# Fitting an antibody Fv to a PqqD family chaperone

The surface this binder covers is mostly helical, with leucine, isoleucine and phenylalanine side chains set among glutamates and other polar residues. It belongs to the HPr-rel-A system PqqD family peptide chaperone of a Leptospiraceae bacterium, and the binder is an antibody Fv with two chains, VH and VL.

Target sequence: MSYSYLKNLAFSDSGFLFDPGTGSTYTVNETGLFILNLLKINKEQNEIIQLLLEEYETTKEQAERDFSDLIIQLKSLRLIK

Starting design: VH: DVQLQESGPSLVKPSQTLSLTCSVTGDSVTSGVWSWIRKFPGNRLEYMGYVYNEGDTTYNPSLKSRISITRDTSKNQYYLDLNSVTTEDTATYYCANKAGRYWGQGTLVTVSA VL: DIVLTQSPATLSVTPGNSVSLSCRASQSVIYFLHWYQQKSHESPRLLIKAAKTLMSGIPSRFSGSGSGTDFTLSINSVETEDFGMYFCQQVIQLISTFGGGTKLEIK

The two are predicted to dock like this:
């Protein structure tokens, strides 16, 4: 899975994303922004899950669902391959 | 509300194993991420490691050969074992959740002959 | 490893004045930085997570700013209860590191 295109996105603190290449905007919640910033610096899935467990005091199952849901959305938007 | 409390000896001789217990109330040690942190004389804080999930652990590489963090789910406790201590291991030891919201009161452990 | 350098080491202030405490990282931590307060004989208290997010129950006179390598904790109108040690912590790595701390003391 290549996340290199995410480095082209402009991220706001509030979860707005802008793609200057297409002019498109997107919205993510706080958890999505957390995951995206870590994907942008090439953190692996297992490391991102552990950091989610720490930061949000969530379960492993919920963190895995949040990660999966984001990946599915990014693929459907063609922001990852 | 979540509360953590450290217990164990306050004096350990060099080359022995330092063993501490963290008792957790208000949450289960099987849910979340539970860590050990120490504060040296001079106010330097060091993150030692944590236990999570099914007993998985991650340790500070500087301690990897000496550290073990375990838990007992029936007592709702987790533990620190630090082997082969020296006087440089003298510190106040804290248990905390990894998010840093809940901390124990800390316990001073002195390593002295 | 990521080194966090806090400055100044000691900051003397008269209550009612405002202060800023600096934390600089040896490499980018994006916004994955926490601020703690530790008063004498107490455990650390999490004030601010993720550079800017004020924790519930922390007075609004505390605020955080910065991203990347340069971070600031600001206390608007310092109160006597605010004196103590302040630490930053990077949380971009699984095993985090802490700054050396800033002692906030009464002038």
């Amino acid at each position: 899975m290549s996340y290199s295109y995410l480095k082209n996105l402009a991220f706001s603190d509030s979860g707005f994303l802008f793609d200057p290449g297409t002019g498109s905007t997107y919205t993510v919640n706080e958890t999505g922004l957390f995951i995206l910033n870590l994907l942008k610096i090439n953190k692996e899935q297992n490391e991102i899950i552990q950091l989610l467990l720490e930061e949000y005091e969530t379960t492993k199952e919920q963190a895995e669902r949040d990660f999966s849901d984001l990946i599915i959305q990014l693929k459907s938007l063609r922001l990852i391959k | 509300d979540v509360q953590l409390q450290e217990s164990g000896p306050s004096l350990v001789k060099p080359s022995q194993t330092l063993s501490l217990t963290c008792s957790v109330t208000g949450d289960s040690v099987t849910s979340g991420v539970w860590s050990w942190i120490r504060k040296f004389p001079g106010n330097r804080l060091e993150y030692m490691g944590y236990v999570y999930n099914e007993g998985d652990t991650t340790y500070n590489p500087s301690l990897k050969s000496r550290i073990s963090i375990t838990r007992d789910t029936s007592k709702n406790q987790y533990y620190l074992d630090l082997n082969s201590v020296t006087t440089e291991d003298t510190a106040t030891y804290y248990c905390a959740n990894k998010a840093g919201r809940y901390w124990g009161q800390g316990t001073l452990v002195t390593v002295s002959a | 490893d990521i080194v966090l350098t806090q400055s100044p080491a000691t900051l003397s202030v008269t209550p009612g004045n405002s202060v800023s405490l600096s934390c600089r990282a040896s490499q980018s931590v994006i916004y994955f930085l926490h601020w703690y307060q530790q008063k004498s004989h107490e455990s650390p208290r999490l004030l601010i997570k993720a550079a800017k997010t004020l924790m519930s129950g922390i007075p609004s006179r505390f605020s955080g700013s910065g991203s990347g390598t340069d971070f600031t904790l600001s206390i608007n109108s310092v109160e006597t209860e605010d004196f103590g040690m302040y630490f930053c912590q990077q949380v971009i790595q699984l095993i985090s590191t802490f700054g050396g701390g800033t002692k906030l003391e009464i002038k």

Numbering runs sequentially along each chain and follows no antibody scheme. Binder residues carry a VH or VL label, and all others are the target's. At the start, VL lies against Phe34, Asn37, Leu38 and Ile41 and reaches across to Glu47, Gln50 and Leu51, while VH meets Gln50, Leu53, Glu54 and Glu57.

All structures and outcomes here are a computer model's predictions, and none has been measured. Each trial makes one mutation in the baseline, the best design so far, and is judged against it.

## Trial 1: VL Leu94

Serine goes in place of VL Leu94, a CDR-L3 residue that rests against Glu47, Gln50 and Leu51. The variant comes out behind in the prediction. The model cannot place it reliably, so its contacts are unknown, but a small polar side chain probably leaves Leu51 poorly covered.

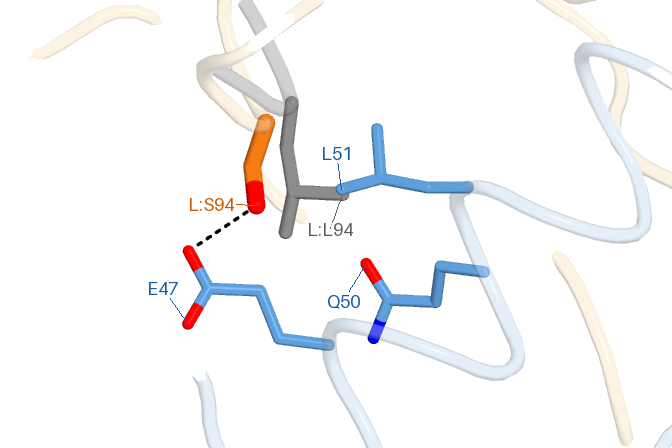
Serine (orange) in place of VL Leu94 (gray), with the target's Glu47, Gln50 and Leu51 in blue. Here and below, any dashes link polar atoms that lie close in one sampled model; some don't hold up in repeat predictions, and the text doesn't count them.

## Trial 2: VL Leu94

Arginine in place of VL Leu94 alters the same contact with Glu47, Gln50 and Leu51. The prediction puts it behind the baseline, with no dependable structure. Arginine could in principle pair with Glu47, but its charged tip may be a poor substitute for leucine's compact, nonpolar branch.

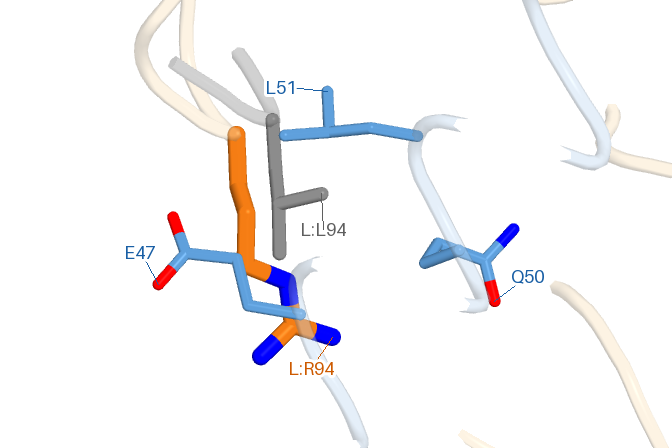
Arginine in place of VL Leu94, beside the target's Glu47, Gln50 and Leu51.

## Trial 3: VH Ala99

This trial puts proline in place of VH Ala99, which lies against Glu57 from CDR-H3. It comes out ahead in the prediction and becomes the baseline.

The proline sits against Glu55. Elsewhere, VH Tyr50 gains packing and a hydrogen bond with Glu54, and VL Lys49 gains a hydrogen bond to the backbone of Glu55. Proline's ring restricts the backbone, so it may hold the loop in a shape that lets other residues settle onto the helix.

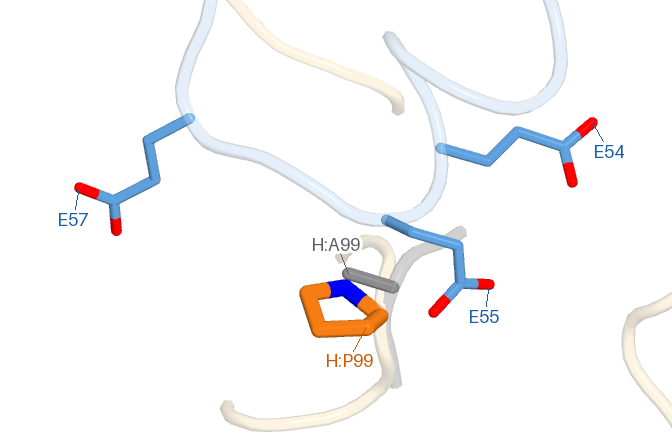
Proline in place of VH Ala99, with the target's Glu54, Glu55 and Glu57.

## Trial 4: VL Leu94

Glycine is tried in place of VL Leu94, which still meets Glu47, Gln50 and Leu51. This design falls far behind in the prediction, and its position on the target is uncertain. With no side chain, glycine presumably gives up the leucine's packing and may also loosen the loop.

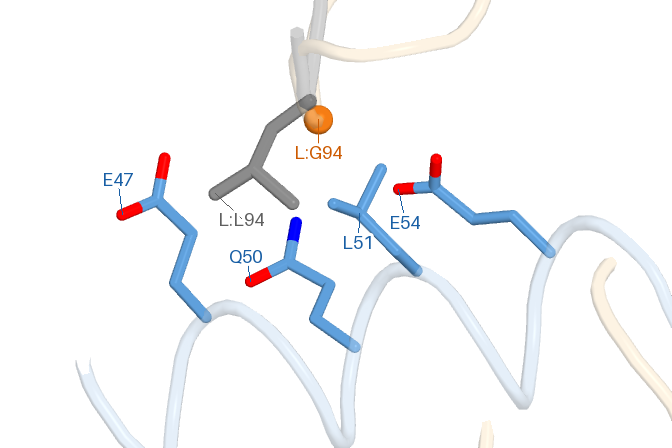
Glycine in place of VL Leu94, with the target's Glu47, Gln50, Leu51 and Glu54.

## Trial 5: VL Phe32

In CDR-L1, leucine goes in place of VL Phe32, whose ring lies against Phe34, Asn37 and Leu38. The mutation comes out behind in the prediction. Leucine keeps only the contact with Phe34. It is still hydrophobic, but its shorter, branched shape seems unable to reach across this patch.

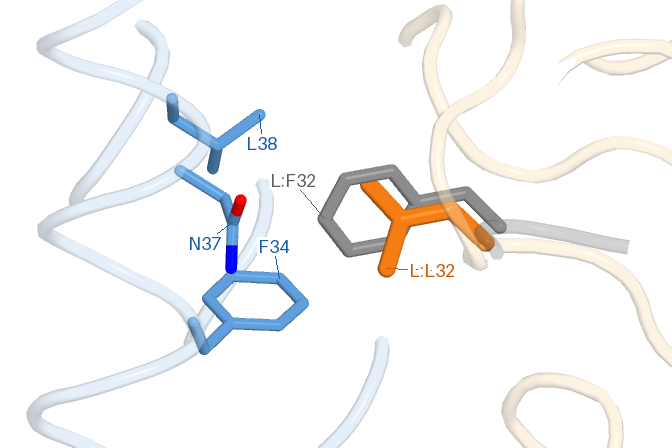
Leucine in place of VL Phe32, facing the target's Phe34, Asn37 and Leu38.

## Trial 6: VH Tyr52

The mutation is aspartate in place of VH Tyr52, a CDR-H2 residue that hydrogen-bonds to Gln50 and presses against both Gln50 and Leu53. It lands far behind in the prediction, and no trustworthy arrangement emerges. Losing the ring probably costs packing, and a negative charge may be unwelcome near a glutamate-rich helix.

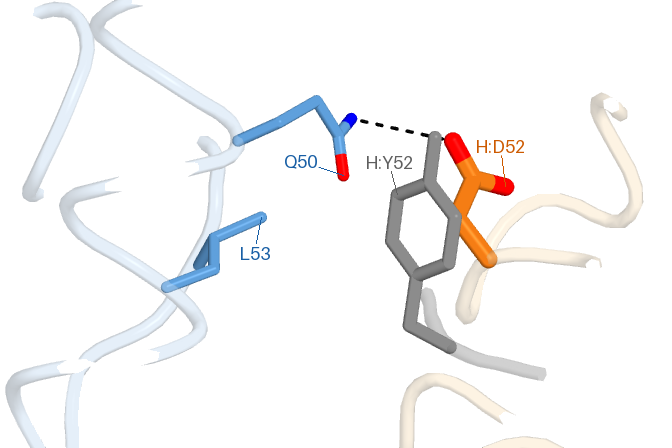
Aspartate in place of VH Tyr52, with the target's Gln50 and Leu53.

## Trial 7: VL Ile92

Tyrosine goes in place of VL Ile92 in CDR-L3, where the isoleucine touches Ile41 and makes a backbone hydrogen bond to Lys43. In the prediction, the variant trails far behind. Its contacts cannot be assigned with confidence. A plausible reading is that the ring is too large for the space beside Ile41 and displaces the backbone too.

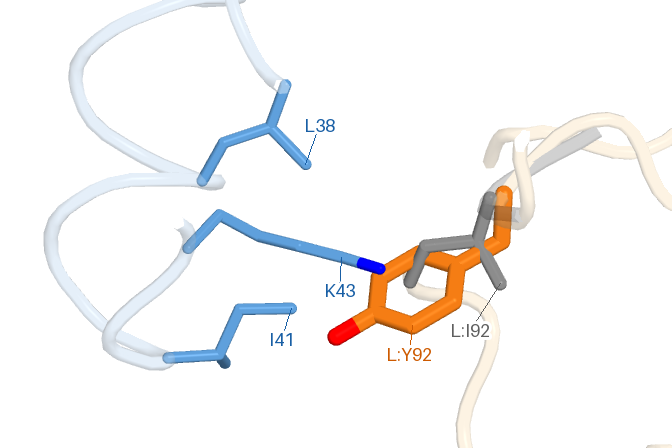
Tyrosine in place of VL Ile92, overlaid on the baseline's pose, with the target's Leu38, Ile41 and Lys43.

## Trial 8: VH Tyr52

Phenylalanine is tried in place of VH Tyr52, which hydrogen-bonds to Gln50 and lies against Gln50 and Leu53. The two designs come out about level in the prediction, so the baseline keeps tyrosine. Phenylalanine preserves the packing without the hydrogen bond, which suggests that the ring matters more here than the hydroxyl.

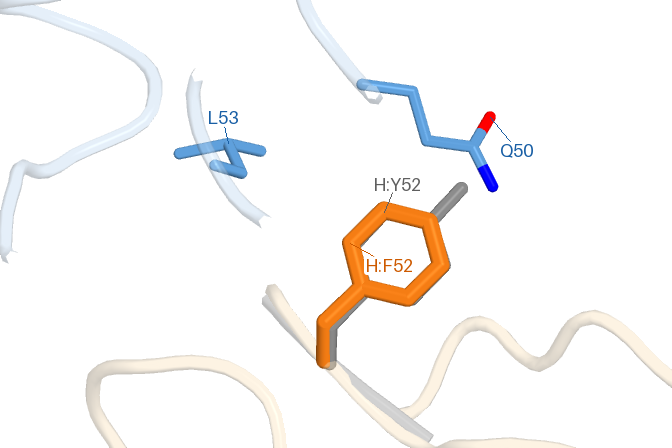
Phenylalanine in place of VH Tyr52, beside the target's Gln50 and Leu53.

## Trial 9: VH Thr58

This trial puts tyrosine in place of VH Thr58, another CDR-H2 residue that hydrogen-bonds to Gln50. The prediction is essentially unchanged, and the baseline stays. The tyrosine only grazes Gln50, so the threonine's hydrogen bond appears dispensable, at least in this design.

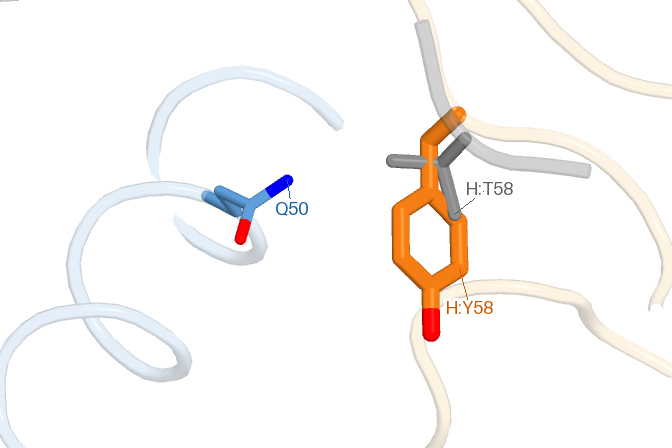
Tyrosine in place of VH Thr58, with the target's Gln50.

## Trial 10: VL Tyr31

Tryptophan goes in place of VL Tyr31, a CDR-L1 residue in light contact with Leu33, Phe34 and Asn37. The variant comes out far behind in the prediction, and the model finds no convincing placement for it. The tyrosine's faint contacts do not explain so large a drop, though the bigger ring system may not fit.

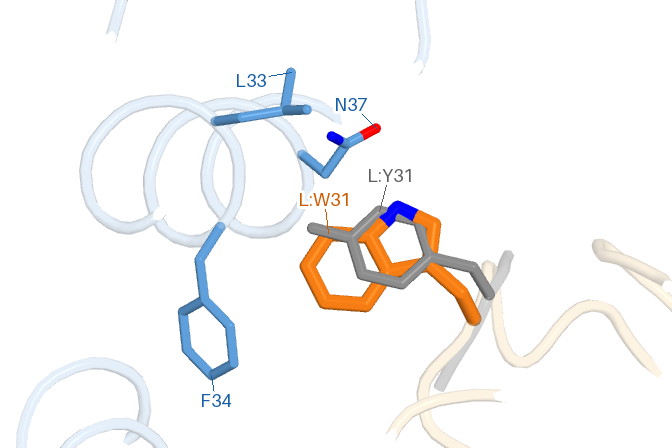
Tryptophan in place of VL Tyr31, with the target's Leu33, Phe34 and Asn37.

## Trial 11: VH Val33

In CDR-H1, threonine goes in place of VH Val33, which rests on Leu53. The prediction places it behind the baseline. Threonine loses Leu53 and merely brushes Glu54, while VH Pro99 loses its packing against Glu55. Valine and threonine have nearly the same shape, so the likely cause is the exchange of a methyl for a hydroxyl at a nonpolar contact.

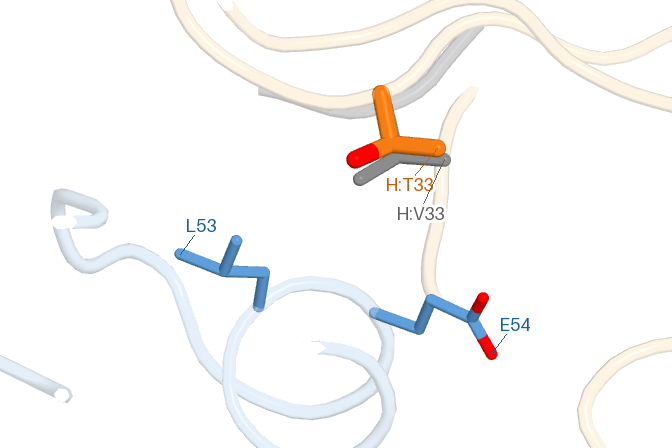
Threonine in place of VH Val33, with the target's Leu53 and Glu54.

## Trial 12: VH Lys98

The mutation is tyrosine in place of VH Lys98, a CDR-H3 residue that lies along Glu54 and forms a salt bridge with it. This one ends up far behind in the prediction, without a reliable structure. The lost charge or the bulk of a rigid ring could be responsible, and this trial alone cannot separate them.

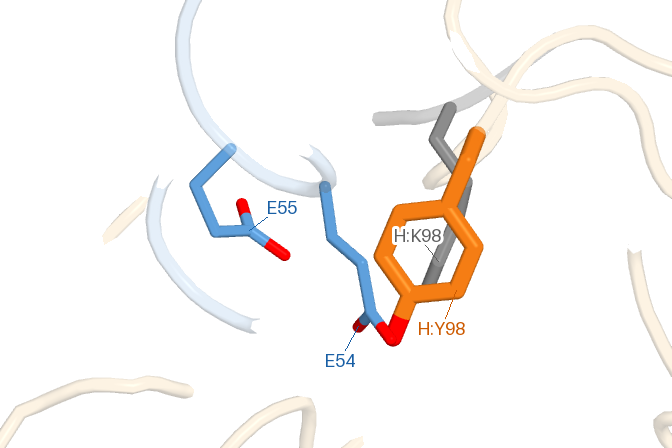
Tyrosine in place of VH Lys98, overlaid on the baseline's pose, with the target's Glu54 and Glu55.

## Trial 13: VH Val33

Tryptophan is tried in place of VH Val33, the side chain resting on Leu53. It comes out far behind in the prediction. How the variant would sit is unclear, but a space suited to valine probably cannot take tryptophan without pushing the partners apart.

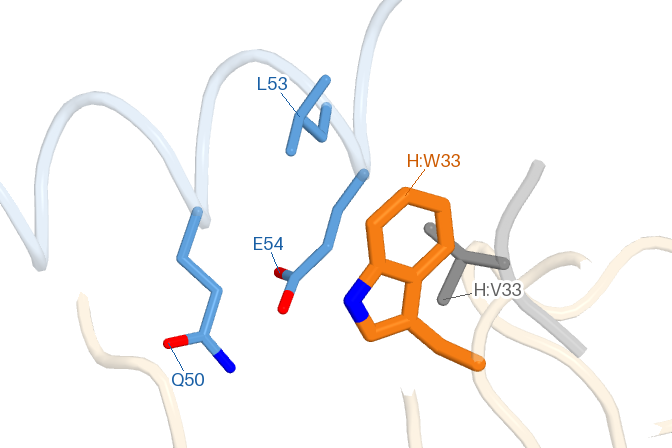
Tryptophan in place of VH Val33, with the target's Gln50, Leu53 and Glu54.

## Trial 14: VL Phe32

Methionine goes in place of VL Phe32, which contacts Phe34, Asn37 and Leu38. The design moves ahead in the prediction, and the mutation joins VH Pro99 in the baseline.

Methionine lies against Phe34 and Leu38, whereas leucine at this position reaches only Phe34. Its flexible, unbranched chain may fit these nonpolar residues more comfortably than the ring does, even though the contact with Asn37 is gone.

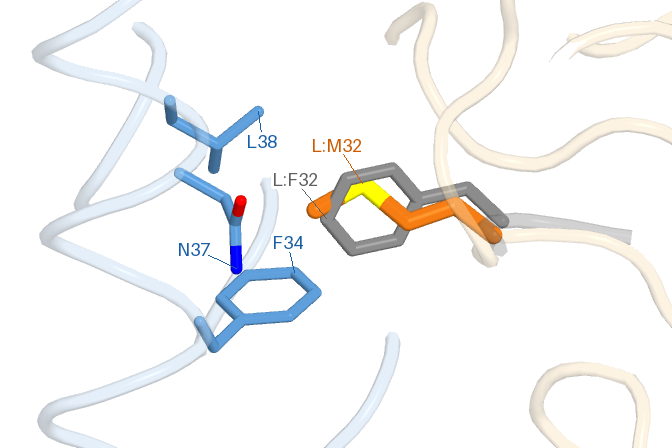
Methionine in place of VL Phe32, facing the target's Phe34, Asn37 and Leu38.

## Trial 15: VH Tyr52

This trial puts asparagine in place of VH Tyr52, which in the current baseline touches Gln50 and hydrogen-bonds to it. The prediction leaves the variant far behind, with no well-defined placement. Asparagine is neutral, so charge alone is unlikely to explain the earlier aspartate result. Both lack the ring that phenylalanine retains.

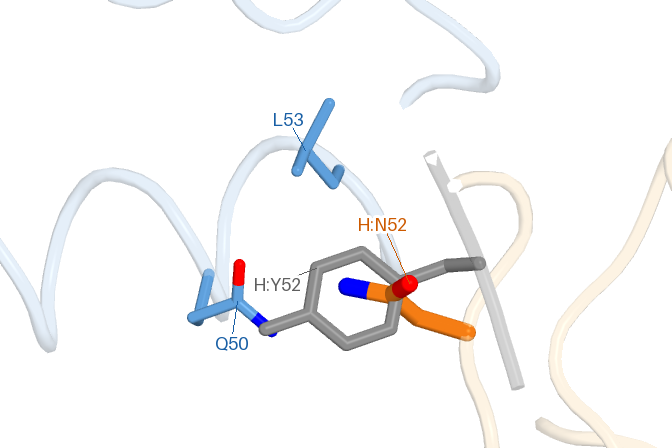
Asparagine in place of VH Tyr52, with the target's Gln50 and Leu53.

## Trial 16: VH Lys98

Serine goes in place of VH Lys98, which now lies along Glu54 and forms salt bridges with Glu54 and Glu55. The variant comes out ahead in the prediction and is carried forward as the baseline.

Serine still touches Glu54, but the salt bridges are gone, so the contacts alone do not explain the gain. The cost of confining lysine and stripping away its water may outweigh its charge pairing. In this light, tyrosine's trouble here looks more like bulk than lost charge.

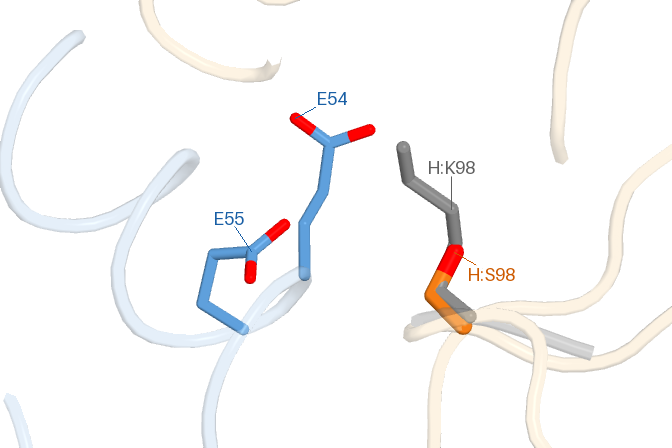
Serine in place of VH Lys98, beside the target's Glu54 and Glu55.

## Trial 17: VL Tyr31

On this baseline, tryptophan goes in place of VL Tyr31, which now rests against Leu33 and hydrogen-bonds to the backbone of Phe34. Once again it falls far behind in the prediction.

Tryptophan lies against Phe34 and Asn37, giving up both of the tyrosine's interactions, while VH Ser98 gains a hydrogen bond to the backbone of Glu54. Since the mutation also fares badly when the tyrosine makes only faint contact, poor fit is a likelier common cause than the lost hydrogen bond.

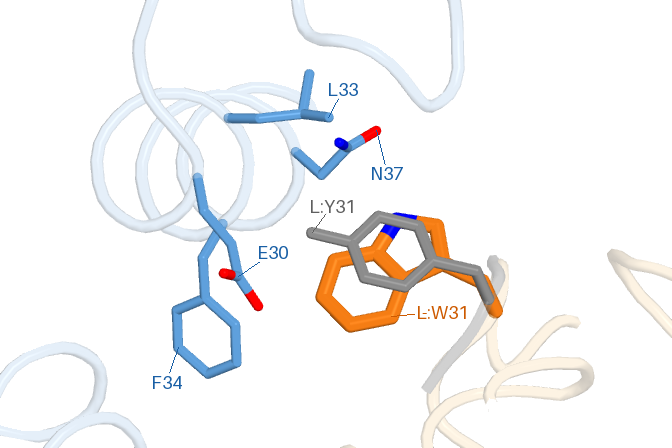
Tryptophan in place of VL Tyr31, with the target's Glu30, Leu33, Phe34 and Asn37.

## Trial 18: VH Thr58

The mutation is tryptophan in place of VH Thr58, which hydrogen-bonds to Gln50. It comes out behind in the prediction. Tryptophan scarcely reaches Gln50, VH Tyr52 loses its hydrogen bond and packing with that residue, and VH Val33 loses contact with Glu54. Tyrosine at this position gives up the threonine's bond at no clear cost, so the disturbance to neighbors is the more probable cause.

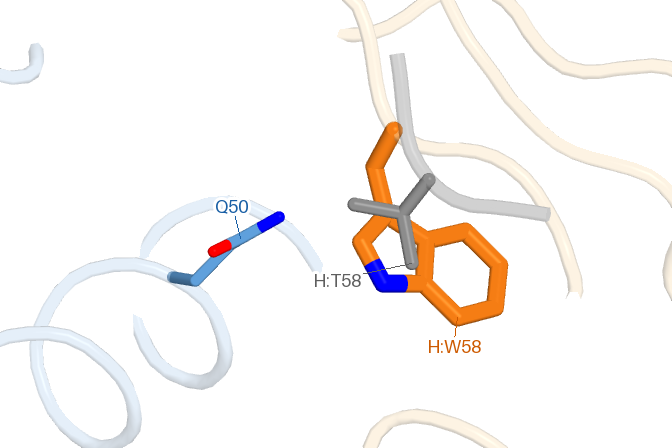
Tryptophan in place of VH Thr58, with the target's Gln50.

## The resulting design

The best design comes from trial 16, with serine in place of VH Lys98, proline in place of VH Ala99 and methionine in place of VL Phe32. It comes out far ahead of the start in the prediction, and its interface is modelled with confidence.

Final design: VH: DVQLQESGPSLVKPSQTLSLTCSVTGDSVTSGVWSWIRKFPGNRLEYMGYVYNEGDTTYNPSLKSRISITRDTSKNQYYLDLNSVTTEDTATYYCANSPGRYWGQGTLVTVSA VL: DIVLTQSPATLSVTPGNSVSLSCRASQSVIYMLHWYQQKSHESPRLLIKAAKTLMSGIPSRFSGSGSGTDFTLSINSVETEDFGMYFCQQVIQLISTFGGGTKLEIK

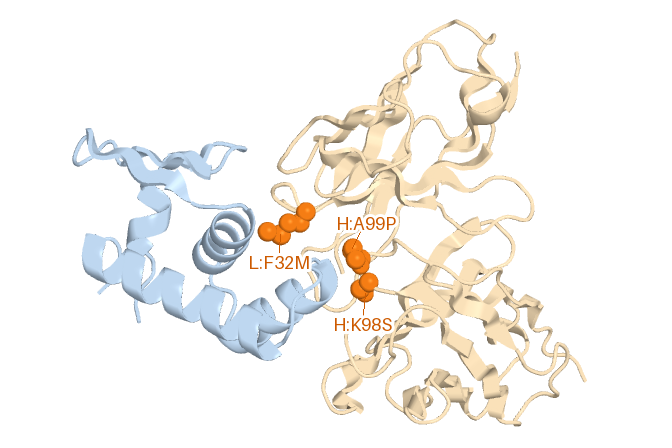
The whole final complex, with the target in pale blue, the binder in pale orange and the side chains that differ from the start as orange spheres.

## What this target wants from a binder

On the VL side, the predictions favor medium-sized nonpolar side chains of the appropriate shape: VL Met32 against Phe34 and Leu38, VL Ile92 against Ile41, and VL Leu94 against Glu47, Gln50 and Leu51. Beside Leu33, they prefer VL Tyr31 to tryptophan.

On the VH side, they favor an aromatic ring at VH position 52 to cover Gln50 and Leu53, with the small, nonpolar VH Val33 also on Leu53. Near Glu54 and Glu55, they prefer the compact pair VH Ser98 and VH Pro99, even at the price of salt bridges. VH Tyr50, VL His34 and VL Lys49 add modelled hydrogen bonds, and VL Lys52 pairs with Asp13, though no trial tests these positions.

The predictions disfavor large rings at VH positions 33 and 98 and VL position 92, and tryptophan at VH position 58. They also count against threonine at VH position 33, small polar residues at VH position 52, leucine at VL position 32, and shrinking or charging VL Leu94. Although this surface is rich in glutamates, the computed outcomes favor close fit over added positive charge.